User: How does a small protein grip a site where oily methionines and aromatic rings lie among charged side chains? The target is a GyrI-like domain-containing protein from an Ignavibacteriales bacterium.

Target sequence: MSQKIEIVDRDLQHTLEIRSQAAMMKMPAVIGAAFGKINNHMKEKQIACDFPPYVKYVNFSWDDAGGANKFFGYFRMLTYKWDMLIGFPVTNEQIGTGEIKSGKIEKGKYLQTLHKGPYRKVGETYKVLIAYMKENKLKAKNECLEIYLNDPDTTKQDDLETLVLIPLE

Starting minibinder: MMFVRLKIKFYRAPDGSRRARLYVAEDEDEDFDEDPYDTFHPSEEQADALQDALDAGDPEEISDVLQSVSDDEENR

In silico complex, binder last:
């Protein structure tokens, strides 16, 4: 494996976020709309937008999150509704408005790796991380964090960078 | 966030029921016809709606129709 996998300690990070649920094919629209709403909120409140956005997937099982497998197949993969917290880190705790809530990325230990390439291939990175956790007998919380380090509107698909973090127990 | 390419083939089973094969490509240059697939059972109305959504290239409508099929299967 040429991909670097590391365990890192992260301090608490305040965020503004929207909680939403969507099946896989709706995610681009739902996430994009949420980013837009939070960007507008931060502009109106003069909150600096200095950090890359994230999606945190919650309330799933790593046993079930193996992607499309041949037995339970693509139909379930495409109809499963993912529970998401979609947001931006902020320097100081902020009070949200309406559907925009004050959130956080918890302090703790994270399994971390960089996914370089198209978002549609992130499943390959998760397979590597799951294998790593199994080999090293690591226990993960039922959450996963993706931080989108560069802008898909101005970045070639092969140059996209997504930091994947899995909080450890 | 994930993007997928998909192909759906409709057919009738020997018992006369309408069925659909769902193929998903994780790679841009993948040949769908030899890949694994999943089978699901849309109503005639759902199959027509799904074909219209596929023709329009409307991923949200595709998802909505697939969800309606899933909901019906849970309620049988």
């Amino acid at each position: 494996m040429s991909q670097k996998i590391e365990i890192v300690d992260r301090d608490l990070q305040h965020t503004l976020e929207i909680r939403s649920q969507a099946a896989m094919m709706k995610m681009p629209a739902v996430i994009g709309a949420a980013f837009g709403k939070i960007n507008n909120h931060m502009k109106e409140k003069q909150i600096a937008c200095d950090f890359p956005p994230y999606v945190k997937y919650v309330n799933f099982s790593w046993d079930d999150a193996g992607g499309a497998n041949k037995f339970f197949g693509y139909f379930r993969m495409l109809t499963y509704k993912w529970d998401m917290l979609i947001g931006f880190p902020v320097t100081n705790e902020q009070i949200g408005t309406g559907e925009i809530k004050s959130g956080k990325i918890e302090k703790g230990k994270y399994l971390q790796t960089l996914h370089k390439g198209p978002y549609r291939k992130v499943g390959e990175t998760y397979k590597v991380l799951i294998a790593y956790m199994k080999e090293n007998k690591l226990k993960a919380k039922n959450e996963c964090l993706e931080i989108y380090l560069n802008d898909p509107d101005t970045t070639k698909q092969d140059d996209l960078e997504t930091l994947v973090l899995i909080p450890l127990e | 966030m994930m993007f997928v390419r998909l192909k759906i083939k409709f057919y009738r089973a020997p018992d006369g029921s309408r069925r659909a094969r769902l193929y998903v490509a994780e790679d841009e240059d993948e040949d769908f016809d030899e890949d694994p697939y999943d089978t699901f059972h849309p109503s005639e109305e759902q199959a027509d709606a799904l074909q219209d959504a596929l023709d329009a290239g409307d991923p949200e409508e595709i998802s909505d129709v697939l969800q309606s099929v899933s909901d019906d299967e849970e309620n049988r």

Reply: It has to cover nonpolar surface without stranding polar groups. Every structure here, and every gain or loss, is computed rather than measured.

User: Before I order the binder with M to N at position 2 and L to F at position 6, do they hurt binding?

Reply: Yes, predicted binding suffers badly. Binder M2, in a loop, and L6, on the first strand, normally touch target M24 and M25. The variant has no reliable pose, so neither mutation can be singled out.

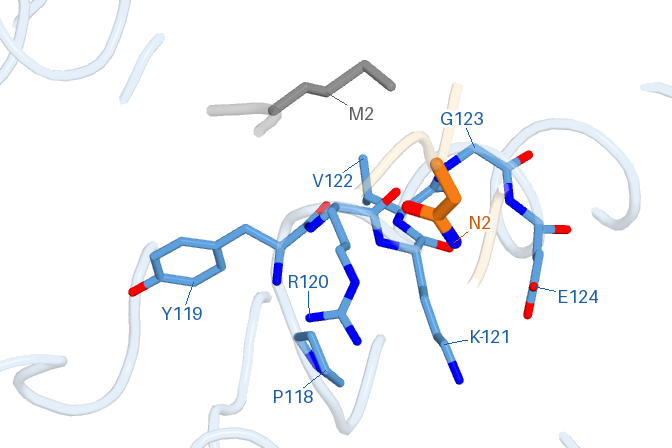
M to N at position 2, overlaid on the parent pose near target Y119 and R120, with the old side chain gray, the new orange and target residues blue. These views use one predicted model apiece and draw its polar contacts as dashes; the text goes by what most predictions agree on, which may be fewer bonds.

User: Are V to Y at position 4, P to D at 14, Y to F at 37 and L to I at 54 tolerated?

Reply: No, much predicted affinity is lost. In the parent sequence, V4 grazes target M24, M25 and L78, Y37 grazes target Y74, and the others make no lasting contact. Tyrosine might crowd position 4, but no dependable complex emerges to check.

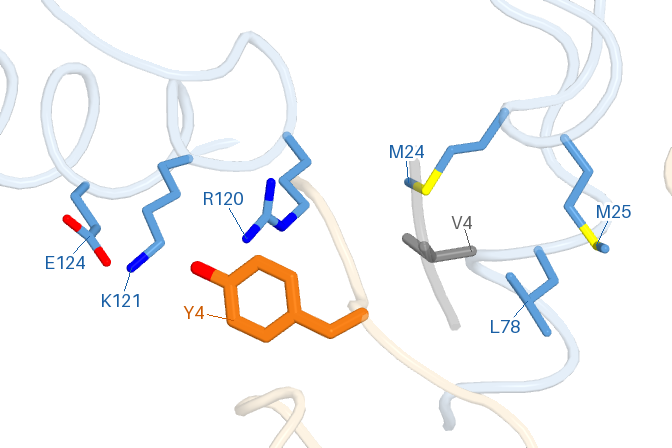
V to Y at position 4, with target M24, M25 and L78.

User: Do L to S at position 6 and L to N at 66 strengthen or weaken binding?

Reply: They are predicted to weaken it sharply, leaving the pose uncertain. Binder L6 covers target M25, while L66, on the second helix, covers target F75 and L78. Smaller or polar replacements probably suit this greasy surface poorly.

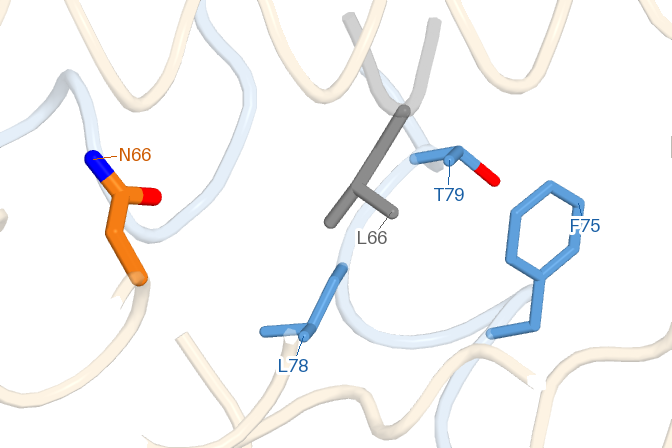
L to N at position 66, overlaid on the parent pose beside target F75, L78 and T79.

User: Could M to Y at position 2, F to A at 3, E to W at 60 and S to M at 63 weaken the interaction?

Reply: Yes, greatly, the predictions say. Originally, M2 meets target M24, F3 skims target R120, and E60 and S63 flank target K26. Losing an acid beside that lysine may matter, but the variant cannot be placed with confidence.

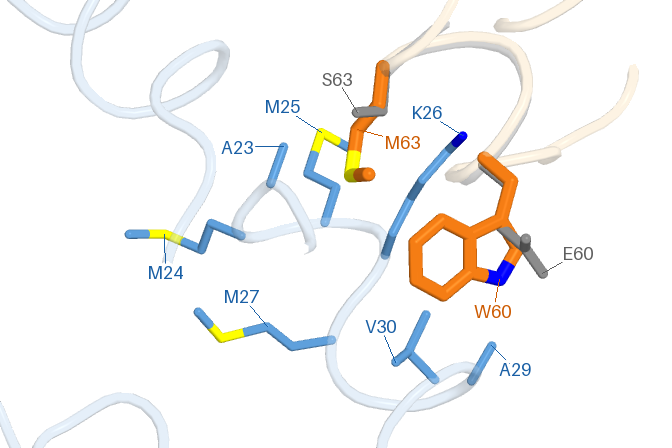
E to W at position 60 and S to M at 63, overlaid on the parent pose around target K26.

User: Does D to N at position 38 hurt?

Reply: Yes, modelled binding suffers severely, with no trustworthy pose. Binder D38, on the third strand, lies against target G73 and Y74 and hydrogen-bonds to the backbone of F75. Asparagine is similar in size but neutral, suggesting that the carboxylate matters.

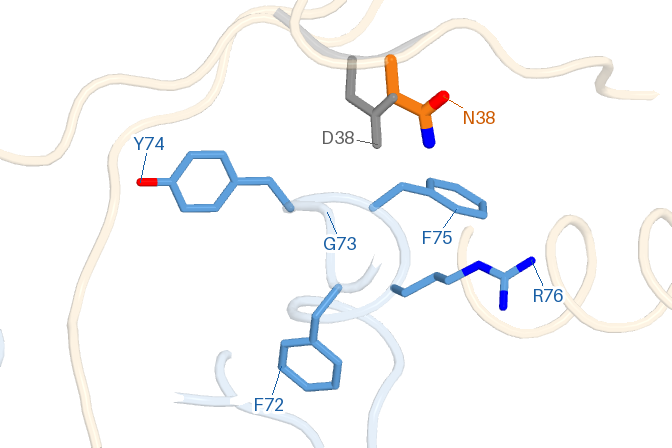
D to N at position 38, with target G73, Y74 and F75.

User: Does affinity survive M to A at position 2, L to V at 6, I to R at 62 and E to P at 73?

Reply: No, predicted affinity falls steeply and no clear pose forms. The first three remove or trim nonpolar groups that touch target M24 and M25. Position 73 only brushes target F75, but proline could disrupt the binder's second helix.

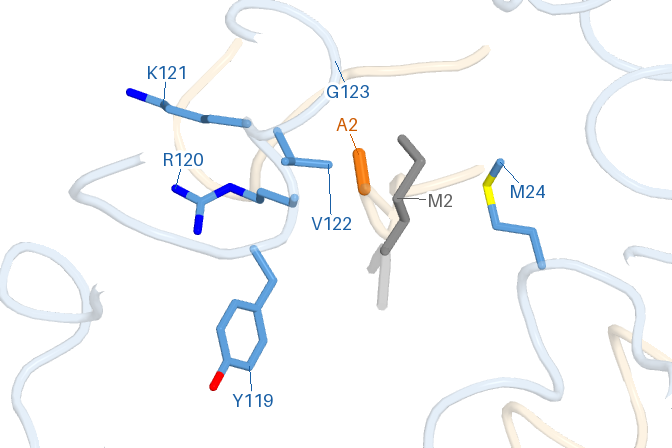
M to A at position 2, overlaid on the parent pose near target M24 and Y119.

User: Which way do P to D at position 36 and Q to R at 51 move binding?

Reply: They are predicted to strengthen it. Loop residue P36 scarcely reached target Y74, whereas D36 rests against it and forms a hydrogen bond. Position 51 stays off the interface, so the aspartate is the likelier contributor, though unproven. Both enter the parent sequence.

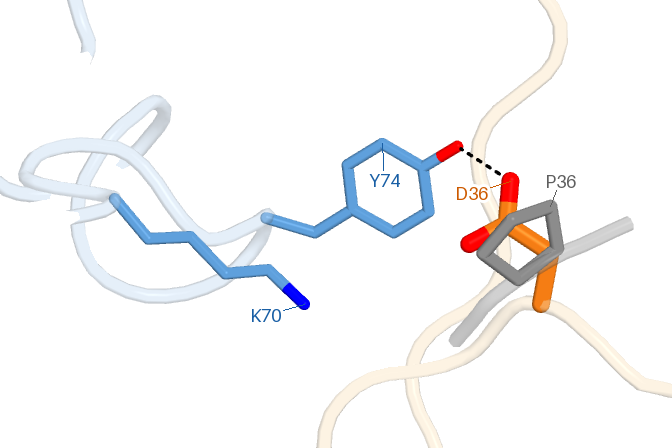
P to D at position 36, with target K70 and Y74.

User: Could M to F at position 2, D to E at 31, F to I at 40 and S to D at 63 weaken things?

Reply: Unlikely; computed binding improves. M2 only grazed target R120 in this parent, but F2 nestles among target M24, M27, Y57, W82 and Y126, a pocket suited to an aromatic ring. D63 adds a salt bridge to target K26, I40 still touches target F75, and position 31 remains uninvolved. All four carry forward, sharing the credit.

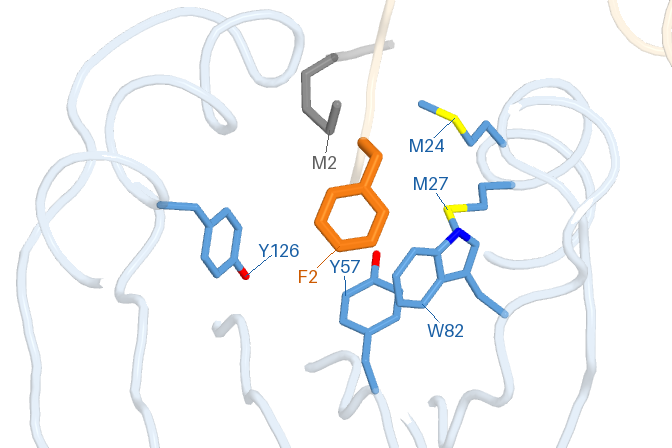
M to F at position 2, with the old binder overlaid on the new pose among target M24, M27, Y57, W82 and Y126.

User: Before I order D to Y at position 36, does it hurt?

Reply: Yes, predicted binding drops a long way. The hydrogen bond and contact with target Y74 disappear, and the binder sits differently. This supports a role for the small acidic side chain.

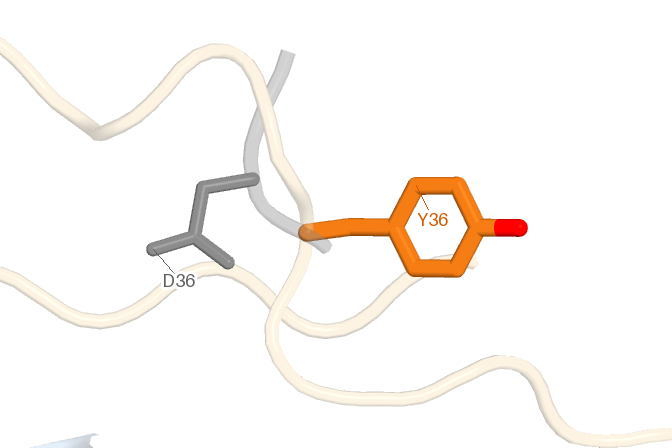
D to Y at position 36, with the old binder overlaid on the new pose and no target residue close enough to draw.

User: Is D to I at position 38 tolerated?

Reply: No, the expected loss of affinity is large. Isoleucine still touches target Y74 and F75 but cannot hydrogen-bond to their backbone as D38 does. Together with the asparagine result, this suggests the spot needs a charged hydrogen-bond acceptor.

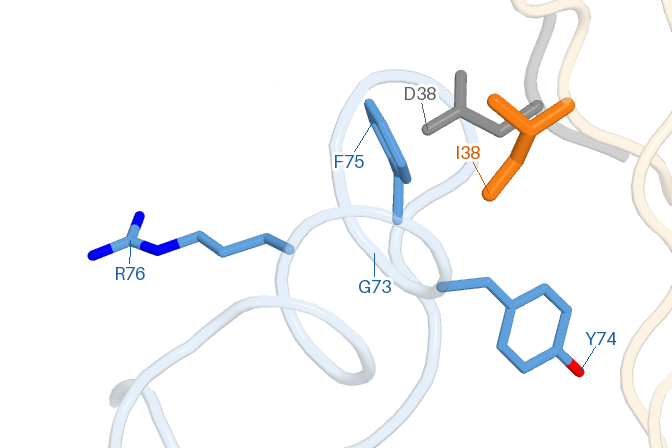
D to I at position 38, with target Y74 and F75.

User: Do V to F at position 4 and Q to E at 67 strengthen or weaken binding?

Reply: They are predicted to weaken it greatly. F4 extends beyond target M24 to M25 and L78, and E67 trades a hydrogen bond to the target T79 backbone for a salt bridge with K81. Meanwhile, binder F2 loses target Y126 and D38 loses one backbone bond, so the new contacts may come at the expense of better ones.

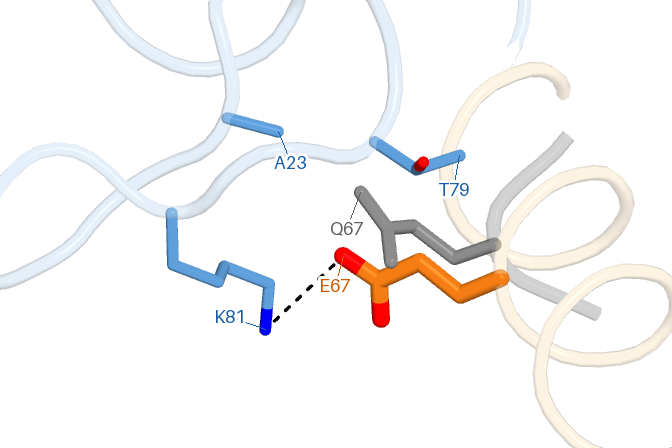
Q to E at position 67, with target T79 and K81.

User: Could E to L at position 73 weaken the interaction?

Reply: Unlikely; it is predicted to strengthen it, and joins the parent sequence. Both side chains merely brush target F75 from the second helix, so the contacts don't explain the gain.

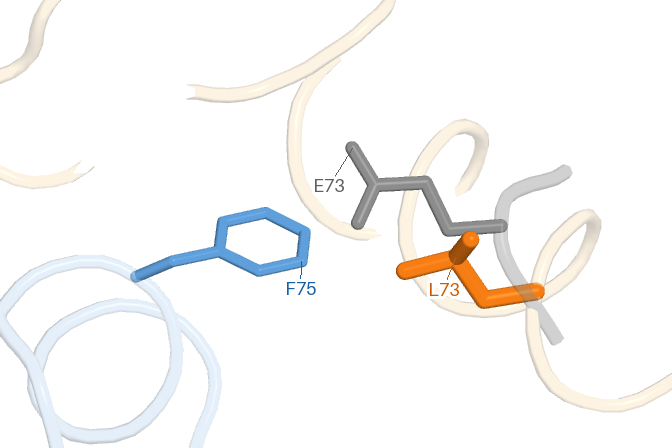
E to L at position 73, with target F75.

User: Does F to N at position 2 hurt?

Reply: Yes, modelled binding suffers. Of the target's pocket residues, asparagine retains only M24, and neighboring binder M1 loses its backbone hydrogen bond to target Y57. A small polar group seems unable to replace the ring.

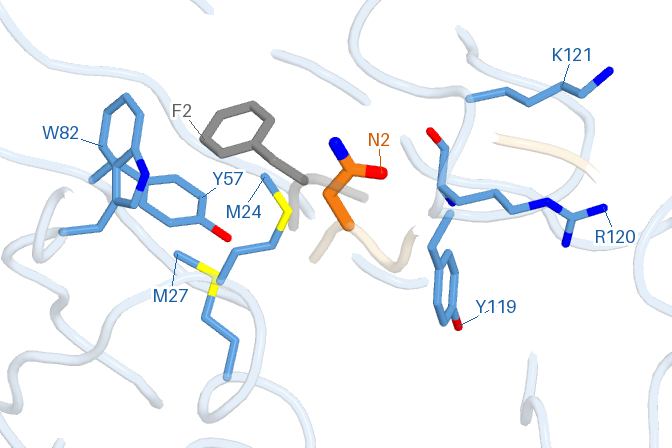
F to N at position 2, with target M24, M27, Y57 and W82.

User: Are L to I at position 6, V to T at 24, P to Y at 59 and E to R at 60 tolerated?

Reply: No, computed affinity falls heavily. The first three keep their target partners: M25 and L78 for I6, Y74 for T24, and M25 for Y59. R60 loses target A29 and nearly leaves K26, perhaps through charge repulsion, though any of the four could contribute.

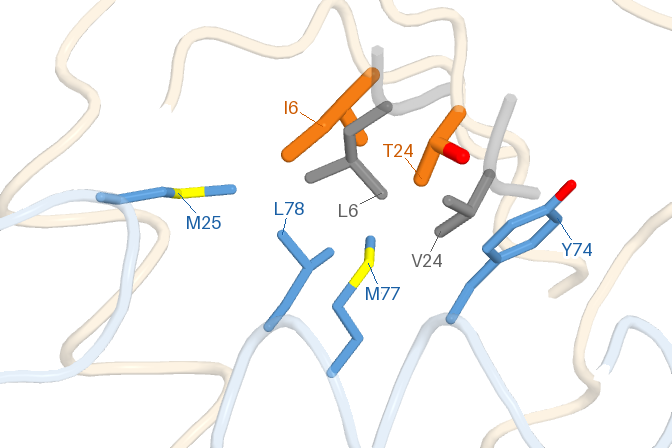
V to T at position 24 and L to I at 6, with target M25, Y74 and L78.

User: Does F to Y at position 2 strengthen or weaken binding?

Reply: It is predicted to weaken it. Like asparagine, tyrosine keeps only target M24. Being aromatic is apparently not enough, and the pocket may not accommodate the hydroxyl.

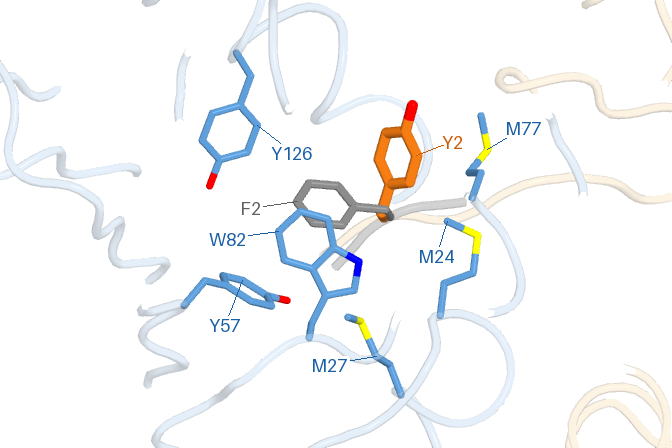
F to Y at position 2, with target M24, M27, Y57, W82 and Y126.

User: Could L to M at position 22 weaken the interaction?

Reply: Yes, the predicted weakening is large. This second-strand position still touches target F75, but binder F2 loses target W82 and Y126, and M1 loses its bond to target Y57. Leucine's branched shape may help seat the binder as a whole.

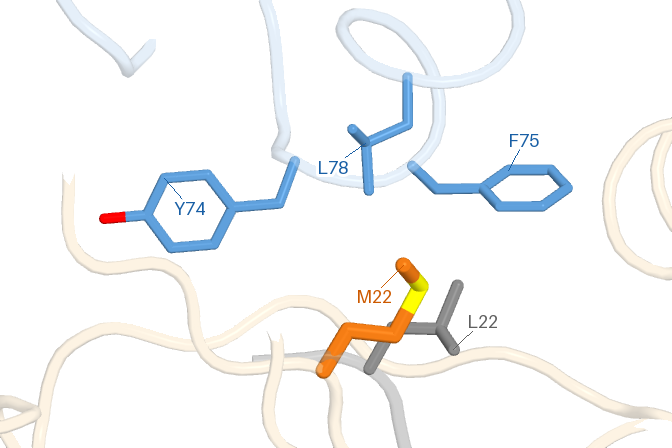
L to M at position 22, with target Y74, F75 and L78.

User: Which design comes out best, and what does this target want?

Reply: The best carries F2, E31, D36, I40, R51, D63 and L73. It has a confidently modelled interface and is predicted to bind far better than the start.

Final sequence: MFFVRLKIKFYRAPDGSRRARLYVAEDEDEEFDEDDYDTIHPSEEQADALRDALDAGDPEEIDDVLQSVSDDLENR

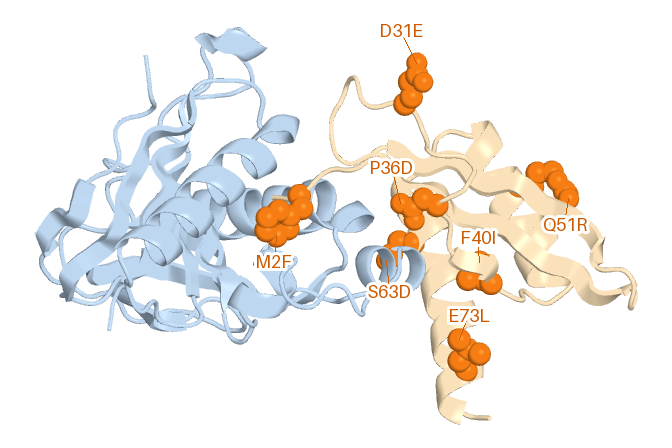
The whole final complex, with the target pale blue, the binder pale orange and side chains that differ from the start as orange spheres.

The predictions favor phenylalanine at binder position 2 for the target's methionine and aromatic pocket, aspartate at 38 for the backbone of target Y74 and F75, aspartate at 36 for target Y74, and leucine at 22 against target F75. Leucine at 73 also helps, for unclear reasons.

With less certainty, since these changed only in groups, they favor nonpolar L6, I62 and L66 over the target's M25, F75 and L78 patch, and acids at 60 and 63 beside target K26. They argue against asparagine or tyrosine at 2, removing the carboxylate at 36 or 38, and methionine at 22, however conservative a mutation looks.